Engineer: The target, a competence protein from Pontibacillus, is MNKNNEILTLEKDIVTPSTMVLAPYHHEWYQATIIDRYAGEIYSEETTSKIIESSCLHWSSAPEGIRRAMRFQLGFHKKSPLAIQPELDLFGFPTISPEQFGCYWIFPRHVWKKGGDKNRSYIIFRNQVRMEFPISYYVLNKQYQRTCEIYFKYKMAIAEQ

The starting design, an 80-residue minibinder, is DDFDFDDFDDFDFSDVEDDDDQWPLFALASKLISKLGPKGSRSLKRAFRNVVTASSKAKKVKSMRKLARELKRAARELRR

Where do they meet?

Analyst: Mainly along the target's helical stretch from Asn141 to Met156, flanked by Asp89, Pro108, Arg109, Lys113 and Lys114. The binder uses mostly its second and third helices. Here, residues numbered above 80 are the target's and the rest are the binder's. All structures and outcomes are model predictions, untested by experiment.

Engineer: True or false: D20E with Q22G would outperform the starting design.

Analyst: False, it is predicted to underperform badly. In the binder's second helix, Glu20 keeps Asp20's salt bridge to the target's Lys114 but loses a backbone hydrogen bond with Tyr144. Gly22 gives up Gln22's hydrogen bonds with Tyr144 and Gln145, and may also loosen the helix.

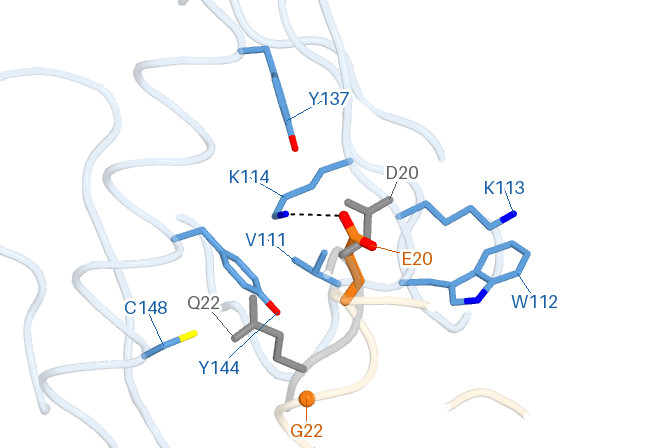
D20E and Q22G near Lys114 and Tyr144, with old side chains gray, new ones orange and target residues blue. These views use one predicted model apiece and draw its polar contacts as dashes; a bond that most other predictions lack is treated as absent in the text.

Engineer: Weaker or stronger: the binder with Q22T and R49W?

Analyst: Weaker, by prediction. The shorter Thr22 still touches Tyr144 but drops Gln22's hydrogen bonds, while Trp49, in the third helix, merely inherits Arg49's contact with Phe152. The Asp20 salt bridge and the binder's Lys60 hydrogen bond to Gln145 also disappear.

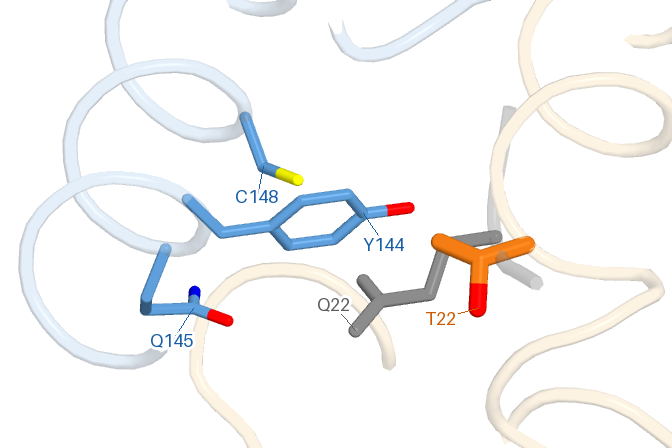
Q22T beside the target's Tyr144, Gln145 and Cys148.

Engineer: Is W23F with A27R predicted to improve on the running best?

Analyst: Yes, a predicted improvement, and both changes carry forward. Phe23 keeps Trp23's place among Pro108, Arg109, Tyr144, Cys148 and Tyr151, giving up Phe91 and Thr147 but adding a backbone hydrogen bond with Tyr144. Where Ala27 hardly reached the target, Arg27 lies against Tyr151 and forms a salt bridge with Asp89, despite the positive Arg109 nearby. That bridge plausibly helps, though the changes' shares cannot be separated.

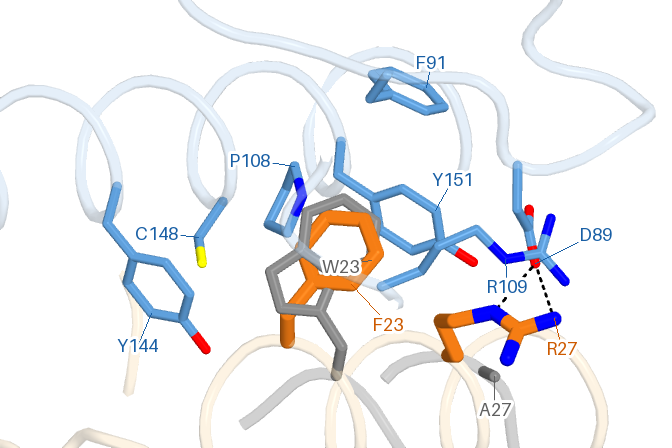
W23F and A27R among the target's Asp89, Pro108, Arg109 and Tyr151.

Engineer: Would F48M with V52K be a step backward?

Analyst: Yes, predicted binding worsens sharply, and the binder cannot be placed reliably. In the third helix, Phe48 and Val52 both rested against Phe152, with Phe48 also reaching Met156. A charged lysine may suit that greasy surface poorly, but methionine could contribute too.

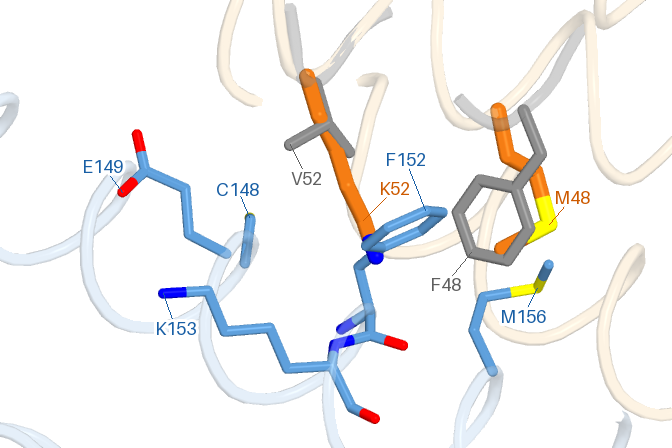
F48M and V52K near Phe152 and Met156, laid onto the earlier design's pose.

Engineer: True or false: D19E with F48A would outperform the running best.

Analyst: True, it is expected to outperform it, and this becomes the running best. Glu19 keeps Asp19's hydrogen bond to Asn141 but loses its links to Lys114 and Gln145. Ala48 still touches Phe152 and Met156. Elsewhere, Asp20 gains a hydrogen bond to Lys114's backbone, Phe26 reaches Met156 and Val52 meets Glu149. Removing the ring may let the helices settle closer, though neither change is isolated.

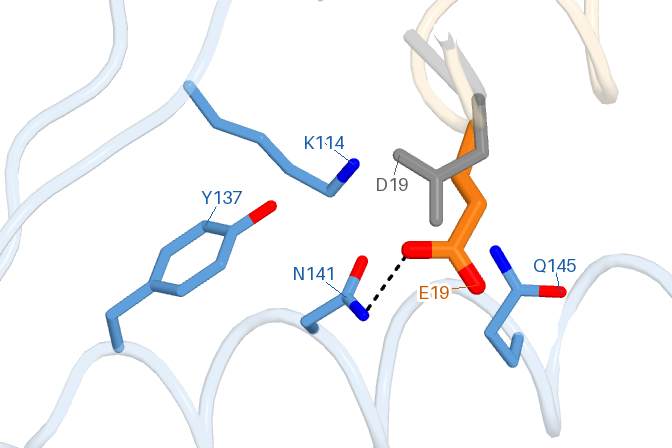
D19E near the target's Lys114, Asn141 and Gln145.

Engineer: Weaker or stronger: E19Q with S30T?

Analyst: Weaker, the predictions say. Gln19 keeps the Asn141 hydrogen bond and adds contact with Gln145, but lacks a negative charge near Lys114. Thr30 retains Ser30's contact with Lys155 and loses Tyr151, while Arg27 sits less snugly against Asp89. Either the lost charge or threonine's branching could matter.

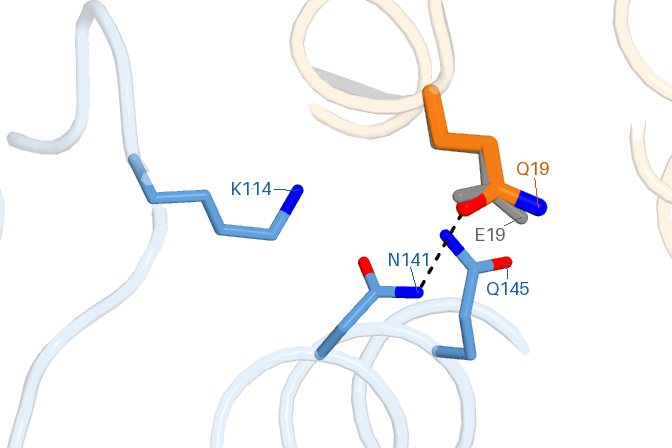
E19Q beside the target's Lys114, Asn141 and Gln145.

Engineer: Is F23K with A48N an improvement on the running best?

Analyst: No, a large predicted step backward, with no dependable binding arrangement. Lysine replaces the ring between Pro108 and Tyr151, bringing positive charge near Arg109. Asparagine puts a polar group where Ala48 met Phe152 and Met156. Both probably disturb nonpolar contacts.

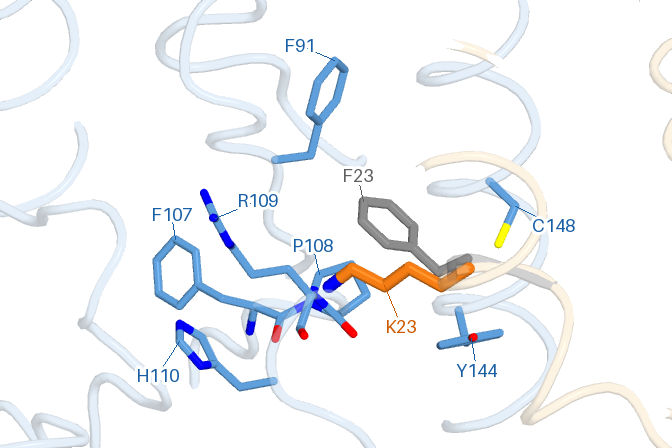
F23K near Pro108, Arg109 and Tyr144, laid onto the earlier design's pose.

Engineer: Would F26L with K45I set this binder back?

Analyst: No, in the predictions it is more like standing still, so neither is kept. Leu26 holds Phe26's contacts with Cys148, Tyr151 and Met156 but loses Phe152. In the third helix, Ile45 meets Phe152, Ala159 and Glu160, where Lys45 only grazed the target. A gain might be offsetting a loss.

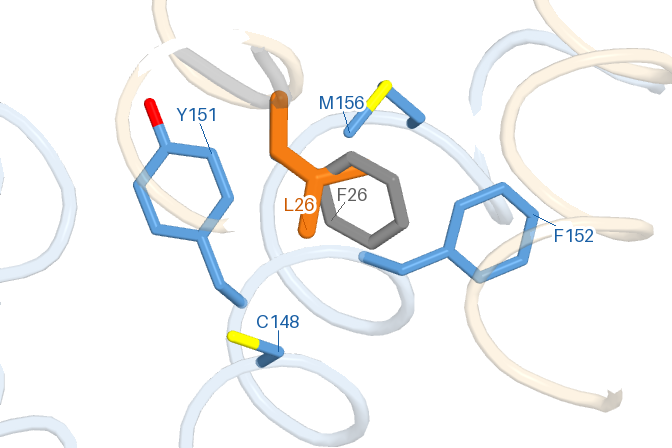
F26L against the target's Cys148, Tyr151, Phe152 and Met156.

Engineer: True or false: F3I with F26L would outperform the running best.

Analyst: False, the two are predicted to tie, and the running best stays. Position 3, in a loop, makes no lasting target contact with either residue. Leu26 again loses Phe152, while Val52 picks up Cys148. This second tie suggests that leucine suffices at 26 without help from Ile45.

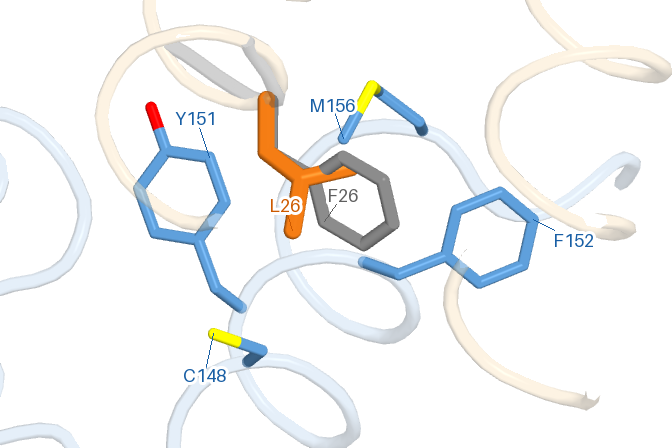
F26L with the target's Cys148, Tyr151, Phe152 and Met156 around it.

Engineer: Weaker or stronger: F23W with R27I?

Analyst: Weaker, as modelled. Trp23 keeps Phe23's contacts and regains Phe91 and Thr147, but Ile27 only brushes Asp89, Arg109 and Tyr151 and cannot form Arg27's salt bridge. The larger ring apparently fails to compensate, and may carry its own cost.

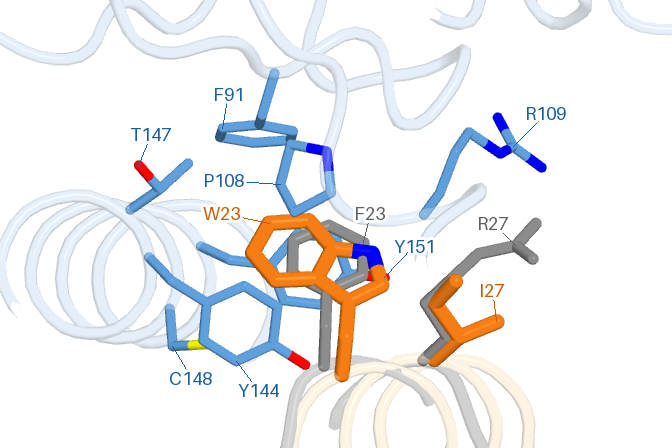
F23W and R27I, with the target's Phe91, Pro108, Arg109 and Tyr151.

Engineer: Does Q22I with F23W improve on the running best?

Analyst: No, it is a large computed step backward. Ile22 keeps Gln22's contact with Cys148 but cannot make its hydrogen bond to Gln145. Trp23 again reaches Phe91 and Thr147, while Arg27 loses its close fit against Asp89, Arg109 and Tyr151. Tryptophan may crowd the arginine, although Ile22 could also shift the helix.

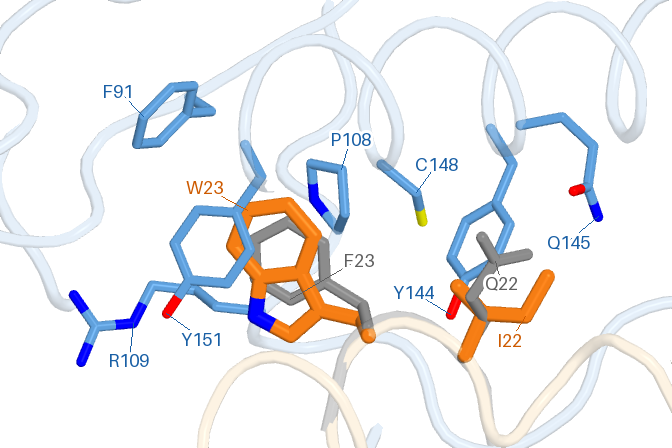
F23W and Q22I near the target's Phe91, Tyr144, Gln145 and Cys148.

Engineer: Would D21Y with F23L be a step backward?

Analyst: Yes, predicted binding worsens. Asp21 only skimmed Tyr144, and Tyr21 finds no lasting partner. Leu23 keeps most of Phe23's contacts but loses Arg109, while Phe26 leaves Cys148 and Ser30 leaves Lys155. Leucine may fill this spot less well than a flat ring.

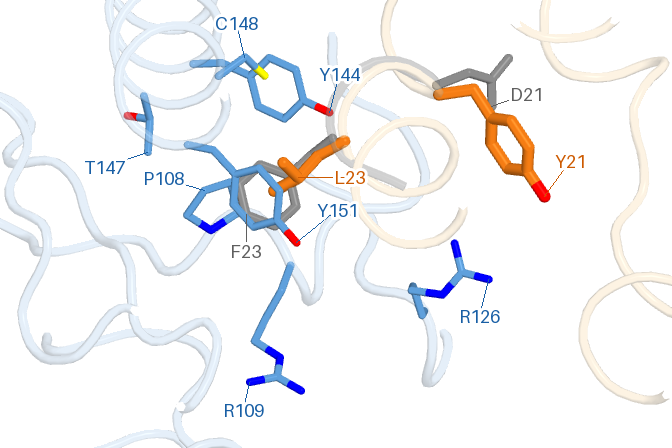
F23L and D21Y, with the target's Pro108, Arg109, Arg126 and Tyr144.

Engineer: True or false: D20F with K60N would outperform the running best.

Analyst: False, it is expected to fall far short, and its position on the target becomes uncertain. Phenylalanine cannot replace Asp20's salt bridge to Lys114. In the fourth helix, asparagine may be too short to reproduce Lys60's hydrogen bond to Gln145.

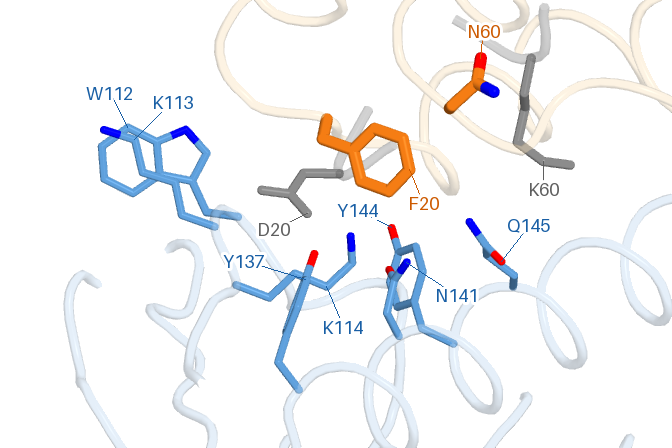
D20F and K60N near the target's Lys113, Lys114, Tyr144 and Gln145.

Engineer: Weaker or stronger: R27W with K60T?

Analyst: Much weaker by prediction, again without a trustworthy placement. Tryptophan offers bulk but no charge to pair with Asp89 as Arg27 did, and threonine lacks Lys60's reach toward Gln145. Either loss could be responsible.

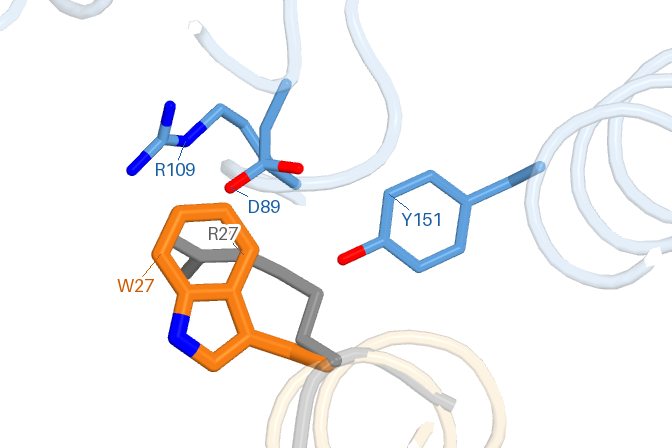
R27W beside the target's Asp89, Arg109 and Tyr151.

Engineer: Is E19A with R49F an improvement?

Analyst: No, a large predicted step backward. Ala19 trades Glu19's hydrogen bond to Asn141 for a backbone one with Tyr144, and Phe49 touches Phe152 just as Arg49 did. Asp20 loses its bond to Lys114's backbone, Lys60 its bond to Gln145, and Val52 its contact with Glu149. The polar network seems to loosen.

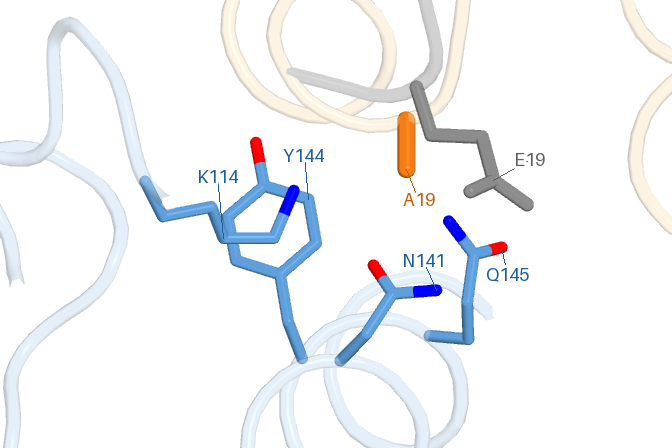
E19A near the target's Lys114, Asn141, Tyr144 and Gln145.

Engineer: Would E19R with R27Q be a step backward?

Analyst: Yes, modelled binding worsens. Arg19 loses the Asn141 hydrogen bond and sits near the like-charged Arg126. Gln27 still touches Tyr151, but a neutral hydrogen bond to Asp89 replaces the salt bridge. Both probably reduce the charge match.

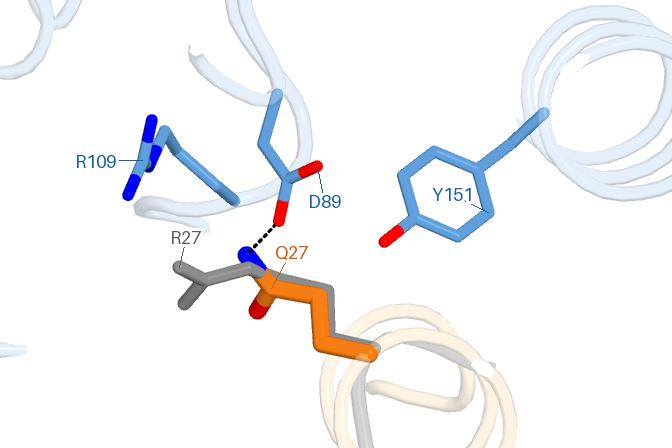
R27Q beside the target's Asp89, Arg109 and Tyr151.

Engineer: Which candidate is best overall?

Analyst: The one carrying D19E, W23F, A27R and F48A, predicted to bind far better than the start, with a confidently modelled interface. Its sequence is DDFDFDDFDDFDFSDVEDEDDQFPLFRLASKLISKLGPKGSRSLKRAARNVVTASSKAKKVKSMRKLARELKRAARELRR

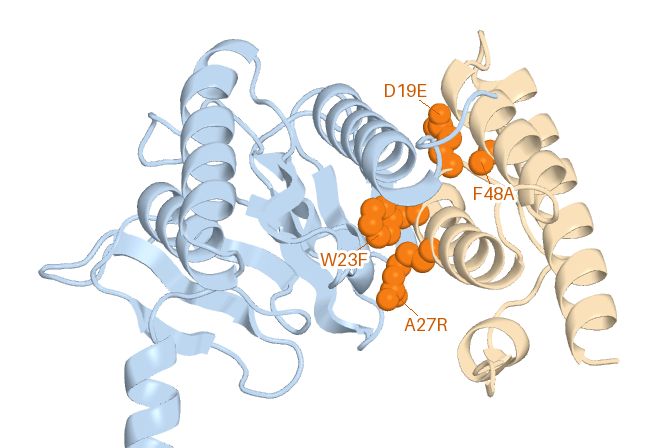
The final complex, with the target pale blue, the binder pale orange and side chains that differ from the start as orange spheres.

Engineer: What does this target want from a binder?

Analyst: The predictions favor a nonpolar center with matched polar edges, though paired changes make each position's role an inference. The center takes phenylalanine at binder position 23, between Pro108 and Tyr151, and phenylalanine or leucine at 26. Small nonpolar Ala48 and Val52 suit the surface around Phe152.

At the edges, the predictions favor Arg27 for the target's Asp89, acidic residues at 19 and 20 near Asn141 and Lys114, and Gln22 and Lys60 as hydrogen-bond partners for Gln145. They discourage removing those partners, putting charged or polar side chains at 23, 48 or 52, and adding bulk for its own sake, as with aromatics at 49 or tryptophan in place of Phe23.